Researcher: The target is a nuclear transport factor 2 family protein from Alphaproteobacteria: MPDAAEPDYDHLLRANLERVFNQRDGDARAAALAELYVDAPVMYEPDAIVEGRAAISAVAGALLERFGPDFVFTPDGPAVGHHGLGTLHWHAGPKDGPIAVTGADVAQITDGRIARLWVLLNPPAG

The starting antibody Fv, numbered sequentially along each chain, is: VH: QITLKESGPTLVKPTQTLTLTCTVSGFSLTKNGVNWIRQPPGKALEWLGVIYSDGDTRYNAAFMSRLTITKDNSKNQVVLTMNNMDPVDTATYYCARRDQEANAYVFAYWGQGTLVTVSS VL: DIQMTQSPSSLSASVGDRVTITCKASQDIYNLLAWYQQKPGKAPKLLIYDASSRYTGVPDRFSGSGYGTDFTFTISSLQPEDIATYFCQQGSSNNITFGQGTKLEIK

Structure prediction before any mutation:
């Protein structure tokens, strides 16, 4: 039997960044979450555990409102992964402005969908 | 030295299309966006829109049906096109660029502005 | 759109006075607020960004404070060259909006 196919980590983690965390339209973001995530996902942030698609959507929306109309996450190269664990490095800040934060997403993938997501933030420069 | 300068007609008739050009120097349009902002006489500034370094645009919802911003990176030019002008559109038109230090969307660099009068 | 309401609309003060101008947002804008100075016939000049940070080259007599919906701009000791209109700007929503301005005159 051939080896089991790996998920497309780059497609999935880039889509998460663009269609969930960069998405200001709540209906479009909810649709993307239903496509990209398992039914009961968990997101781990440094100071919080966020359970469920609706809670993840609310966190993403609040983040974008907090940081202004041009705040955007930008991937720093392709995502890589194996054995159901993928990672994508990114930076974020206002478009055409300063880099406010850098970090990485680490995702556990089950059946081609995000089951758990760790949001890792680099400490501020300096 | 960063500069922006607006050019174009100063008088336009109602229903005509306004075209203004912002010529920039001291920075690259491949790395920086440019905004258009206007000020009717004696009134508050109104943000019209932005064209980003990658060519994406964002427009004020009140104007988006008649507003287009385009650019030519090699000529250092950003062009505002505004259809169906009306006397209430009489204003000084500025092009402006955001600050590179602030997280907030704020404008550190402005052109001198050009007054556009819309009348019969 | 987020409405920005300034108070007062005009103000007259003497050289050396402390001047205070307020700006109120119709909804929470966090610290995403700027203050500008505009002299007649000139483009606006950025003074304060992120509610309280002075832009490069701005004298330290200019300051800002606030968070959420209520913001204050202060000139600690008014100088003759400070005659201008001052206005706030929010950078929180998709449509950037400006306050109507406060005209400052010297007695």

Modeller: All structures and binding outcomes here are computed predictions, not measurements.

Researcher: Would heavy N32->H/heavy R58->L/heavy R98->Y/light Y30->S make binding worse or better?

Modeller: Far worse, by prediction, so the start remains the working design. There, heavy R58 rests against target P69, heavy R98 against target P94 and G97, and light Y30 against target R66, while heavy N32 grazes target D96. The variant cannot be placed reliably, and no single substitution can be blamed.

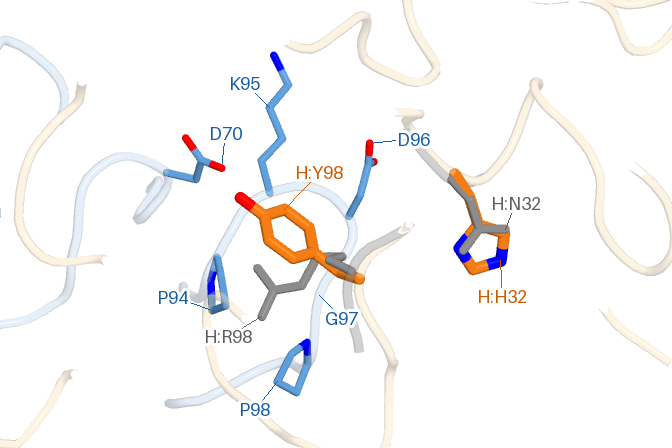
Heavy R98->Y/N32->H overlaid on the earlier pose near target D70 and P94 to P98, with old side chains gray, new ones orange and target residues blue. These views use one predicted model apiece and draw its polar contacts as dashes; the text counts only contacts that most of the models share.

Researcher: Is it true that heavy N32->D/heavy R58->I/heavy R98->H/light G91->D would leave binding unaffected?

Modeller: No, predicted binding drops sharply, and the start stays. Both arginines are replaced again, and light G91, at the edge of target G68 and P69, acquires a charged side chain. Lost packing or crowding could be responsible, but there is no dependable pose to check.

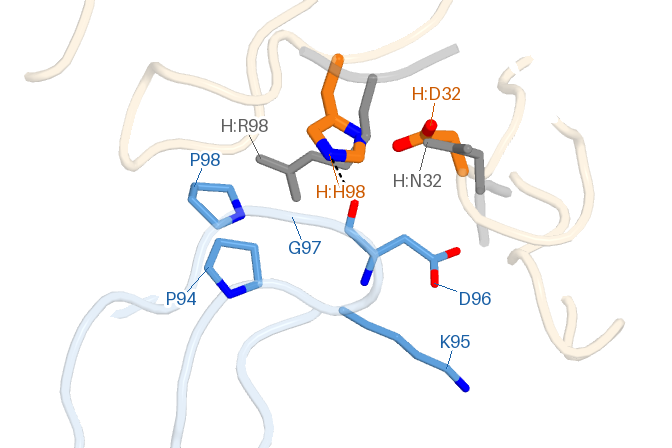
Heavy R98->H/N32->D beside target P94 to P98.

Researcher: If heavy N103->V were built, would it beat the working design?

Modeller: Most likely, yes, and it is carried forward. In CDR-H3, the asparagine only brushes target P94, P98 and A100, whereas valine packs against target F71, P94 and A100. A nonpolar side chain probably suits this hydrophobic patch better than an amide that needs hydrogen-bond partners. Light N31 also gains a hydrogen bond to target R66.

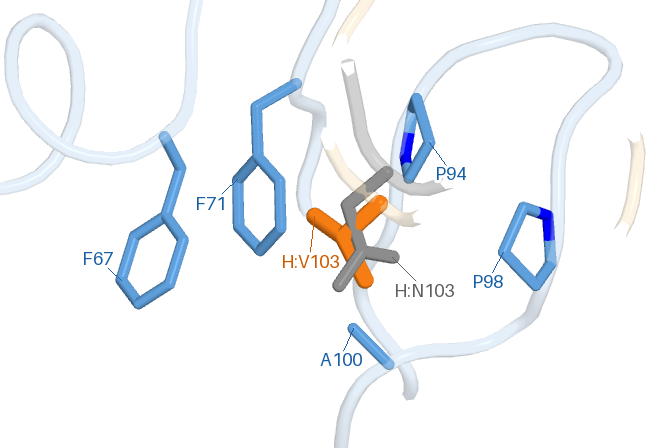
Heavy N103->V among target F67, F71, P94, P98 and A100.

Researcher: Is the light S93->N variant a stronger binder?

Modeller: No, it is predicted to bind about as well, and is not kept. Either side chain at this CDR-L3 position scarcely reaches target P69.

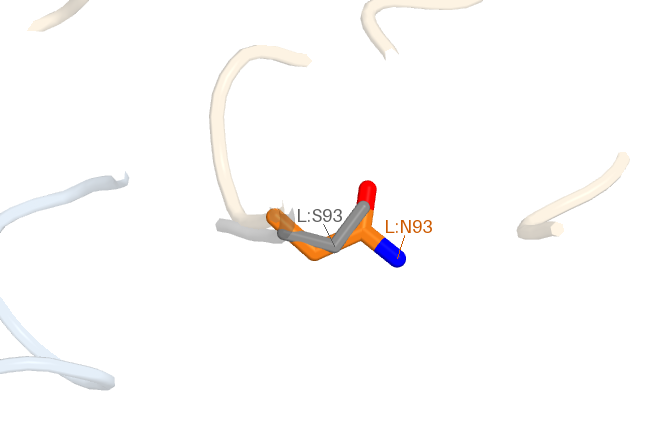
Light S93->N, with no target residue near enough to draw.

Researcher: Is heavy R58->Y/heavy R98->P/heavy Y105->K/light L32->R expected to keep, gain or lose binding?

Modeller: It is likely to lose a great deal, so the working design stands. The step replaces both arginines and heavy Y105, which lies against target D70, and no trustworthy pose emerges. Proline may distort CDR-H3, and arginine at light 32 may repel target R66, but these effects cannot be separated.

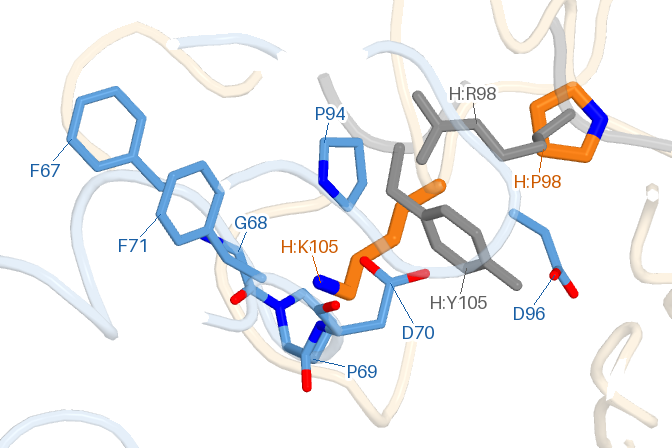
Heavy R98->P/Y105->K overlaid on the earlier pose near target F67 to F71, P94 and D96.

Researcher: Would heavy G33->N bind worse or better?

Modeller: Worse, in the model, so glycine stays. Its backbone in CDR-H1 hydrogen-bonds to target D96, whereas asparagine bonds to the backbone of target K95. CDR-H3 also loses contacts: heavy R98 with target G97, heavy Q100 with the target D96 backbone, and heavy V103 with target F71. Making room for a side chain seems to disturb the neighbouring loop's fit.

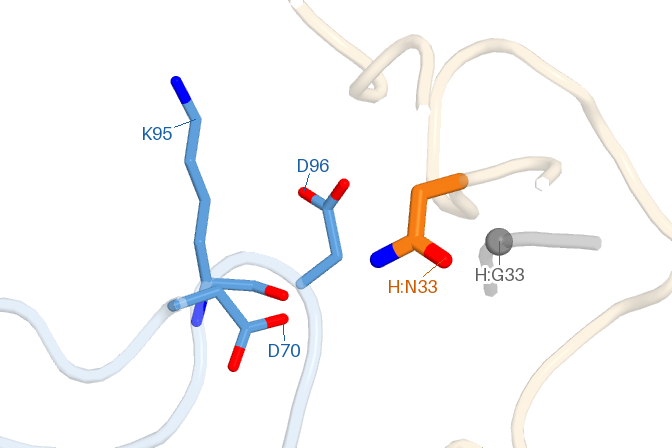
Heavy G33->N beside target D70, K95 and D96.

Researcher: Would heavy K31->R/heavy Y52->E/light L32->E/light S92->F leave binding unchanged?

Modeller: No, computed binding falls steeply, and nothing is kept. Heavy Y52 in CDR-H2 lies against target D70, K95 and D96, while the other three positions make only glancing contact. Swapping that ring for a negative charge near two aspartates is plausibly costly, though this step neither isolates it nor yields a reliable pose.

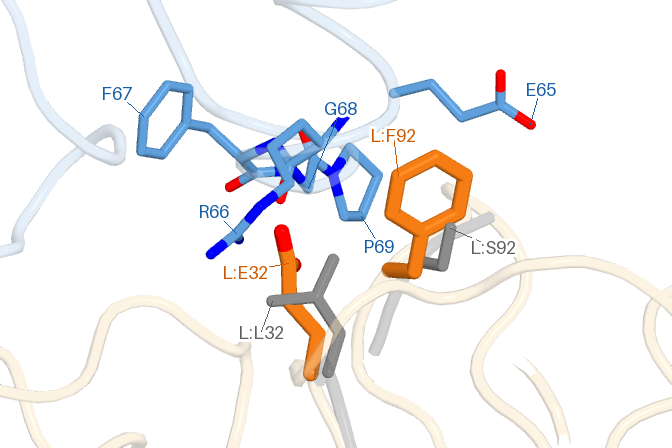
Light L32->E/S92->F overlaid on the earlier pose along target E65 to P69.

Researcher: Assuming heavy Q100->N/V103->F were built, would it outdo the working design?

Modeller: Most likely, yes, and both substitutions go forward. Heavy N100 keeps the hydrogen bond to the target D96 backbone, and the larger heavy F103 adds target F67 to the patch valine covered. Target D70 gains a hydrogen bond from heavy Y52 and a salt bridge from heavy R58, and heavy R98 settles against target D96, although light N31 loses its bond to target R66. The credit belongs to the pair.

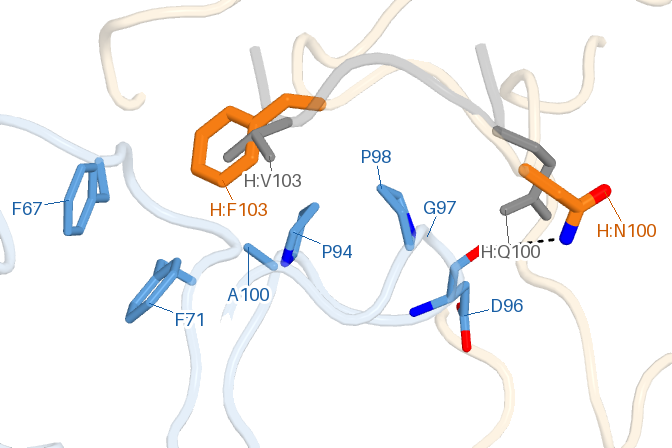
Heavy Q100->N/V103->F with target F67, F71, P94, D96 and A100.

Researcher: Does light L32->N give a stronger binder?

Modeller: No, a weaker one is predicted, and the working design is unchanged. Leucine in CDR-L1 only skims target R66, while asparagine hydrogen-bonds to its backbone. Heavy R98 gains a salt bridge to target D70 but leaves target D96, and heavy Y52 and R58 lose their bonds to target D70. Those losses may outweigh the gains.

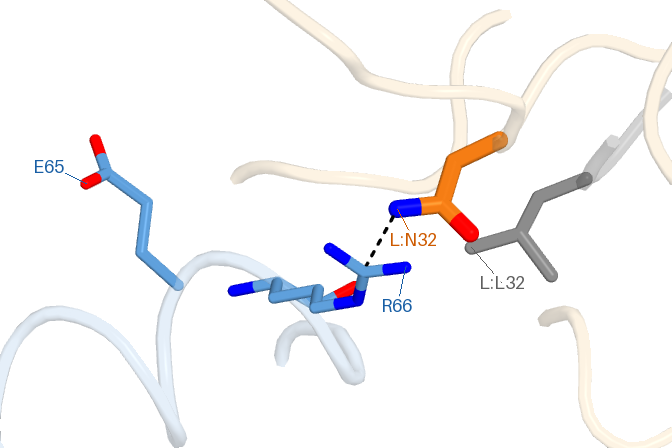
Light L32->N beside target E65 and R66.

Researcher: Should heavy N100->Q be expected to keep, gain or lose binding?

Modeller: It is likely to lose binding, so asparagine stays. The longer glutamine now misses the target D96 backbone bond, and the contacts of heavy Y52, R58 and R98 shift as in the previous step. Glutamine made that bond alongside heavy V103, so asparagine's advantage may depend on its neighbours.

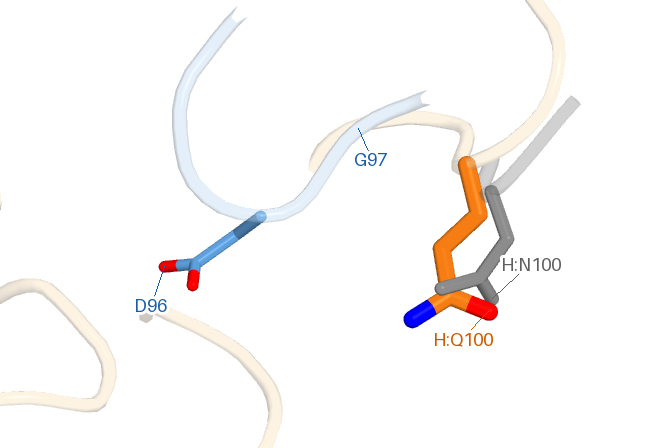
Heavy N100->Q beside target D96 and G97.

Researcher: Hypothetically, is heavy G33->I worse or better for binding?

Modeller: Much worse, as modelled, and it is dropped. Isoleucine presses against target D96 but gives up glycine's backbone hydrogen bond, and heavy R98 loses its packing with target D96 and G97. A new bond from light S92 to the target E65 backbone does not appear to compensate. With both a polar and a nonpolar replacement faring badly, space is probably the constraint.

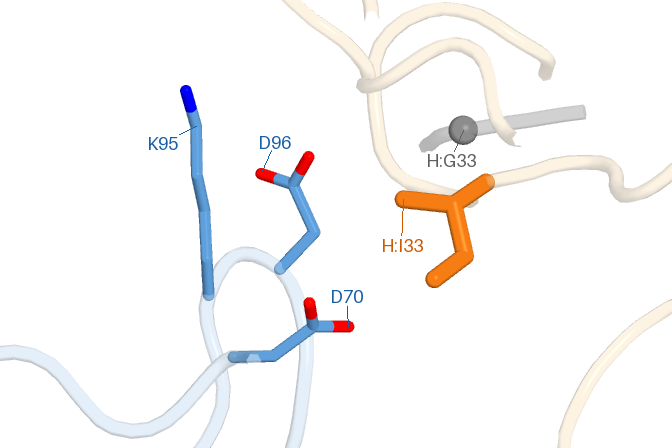
Heavy G33->I beside target D70, K95 and D96.

Researcher: Is binding unaffected by heavy R98->M/E101->Y?

Modeller: No, it is expected to drop greatly, so neither is kept. Heavy R98 lies along target P94, D96 and G97, whereas heavy E101 hardly meets target P98. Losing a positive charge near target D70 and D96 may matter, but the pose is too uncertain to rule out the bulky tyrosine.

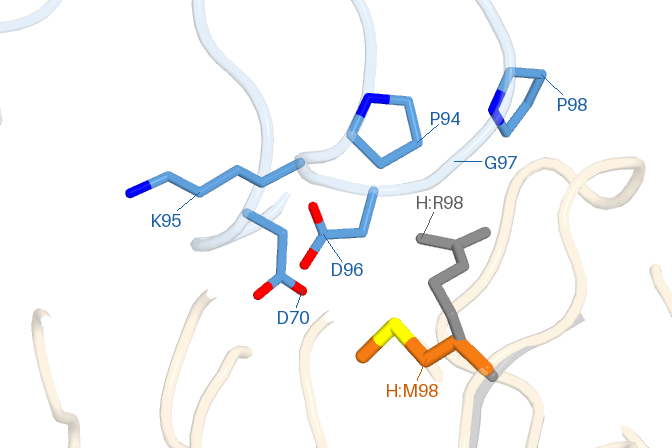
Heavy R98->M overlaid on the earlier pose near target D70 and P94 to P98.

Researcher: If built, would heavy N32->V/heavy A102->L/heavy F103->V/light L32->N beat the working design?

Modeller: Most likely, yes, and all four are adopted. Light N32 hydrogen-bonds to the backbone of target E65 and R66. Heavy V32 and L102 remain marginal contacts, and heavy V103 keeps only target P94 from phenylalanine's patch. Heavy Y52 adds packing with target D96, and heavy Y105 with target P69. Heavy R98 takes over the target D70 salt bridge from heavy R58, leaving target D96 and G97.

Light L32->N was unfavorable alone, so context seems to matter. Here heavy Y52 keeps its bond to target D70, which may help, but the contacts do not fully explain the gain.

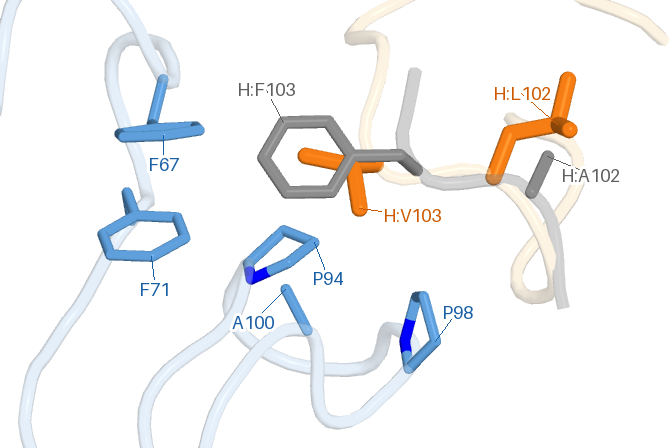
Heavy A102->L/F103->V near target F67, F71, P94, P98 and A100.

Researcher: Is heavy S53->T/heavy D54->I/light Y30->L/light G91->D a stronger binder?

Modeller: No, it is predicted to be far weaker, and is set aside. In the working design, heavy S53 hydrogen-bonds to target D96, heavy D54 pairs with target K95, and light Y30 covers target E65 and R66. Isoleucine cannot form that salt bridge, and aspartate at light 91 may crowd target G68 and P69. Without a credible pose, the cause stays open.

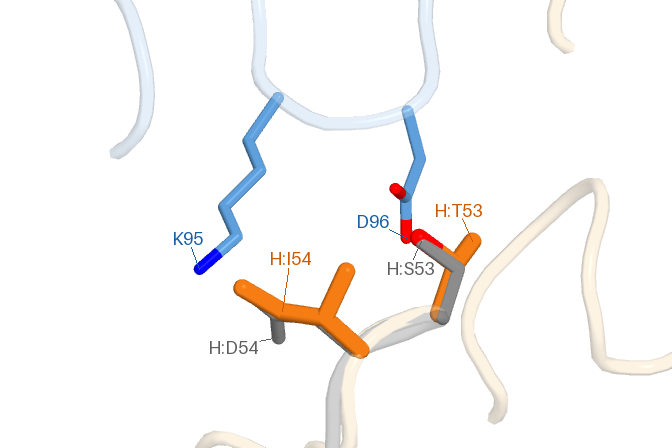
Heavy S53->T/D54->I overlaid on the earlier pose beside target K95 and D96.

Researcher: Which design ranks highest overall?

Modeller: The one carrying heavy N32->V/Q100->N/A102->L/N103->V and light L32->N. It has a confidently modelled interface and is predicted to bind far better than the start: VH: QITLKESGPTLVKPTQTLTLTCTVSGFSLTKVGVNWIRQPPGKALEWLGVIYSDGDTRYNAAFMSRLTITKDNSKNQVVLTMNNMDPVDTATYYCARRDNELVAYVFAYWGQGTLVTVSS VL: DIQMTQSPSSLSASVGDRVTITCKASQDIYNNLAWYQQKPGKAPKLLIYDASSRYTGVPDRFSGSGYGTDFTFTISSLQPEDIATYFCQQGSSNNITFGQGTKLEIK

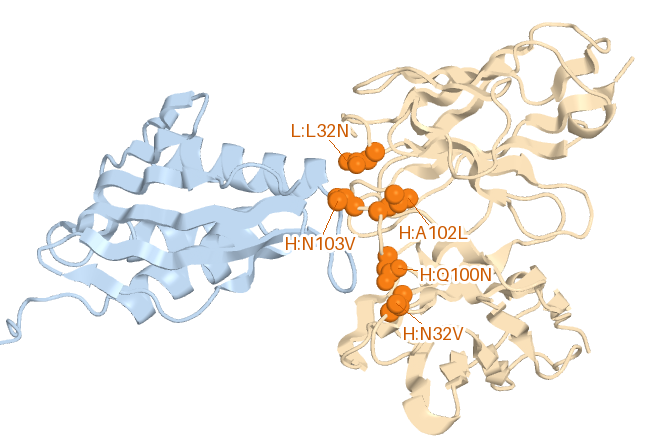
The whole final complex, with the target pale blue, the binder pale orange and side chains that differ from the start as orange spheres.

Researcher: What does this target want from a binder?

Modeller: The predictions favor a polar grip on the target's K95 and D96 loop: acidic heavy D54 and D56 for the lysine, and hydrogen bonds from heavy G33 and S53 for the aspartate. Around target P69 and D70, they favor keeping aromatic heavy Y52 and Y105 and basic heavy R58 and R98, though these were only replaced in combinations.

Heavy 103 does well with a hydrophobic side chain against target P94, and heavy 100 with asparagine, at least beside heavy F103. At target E65 and R66, light Y30 supplies packing, while light S92 and N32 bond to the backbone, the latter favored only with its accompanying substitutions.

The predictions argue against adding a side chain at heavy 33, replacing several interface residues at once, or gaining one hydrogen bond at the expense of the surrounding contacts.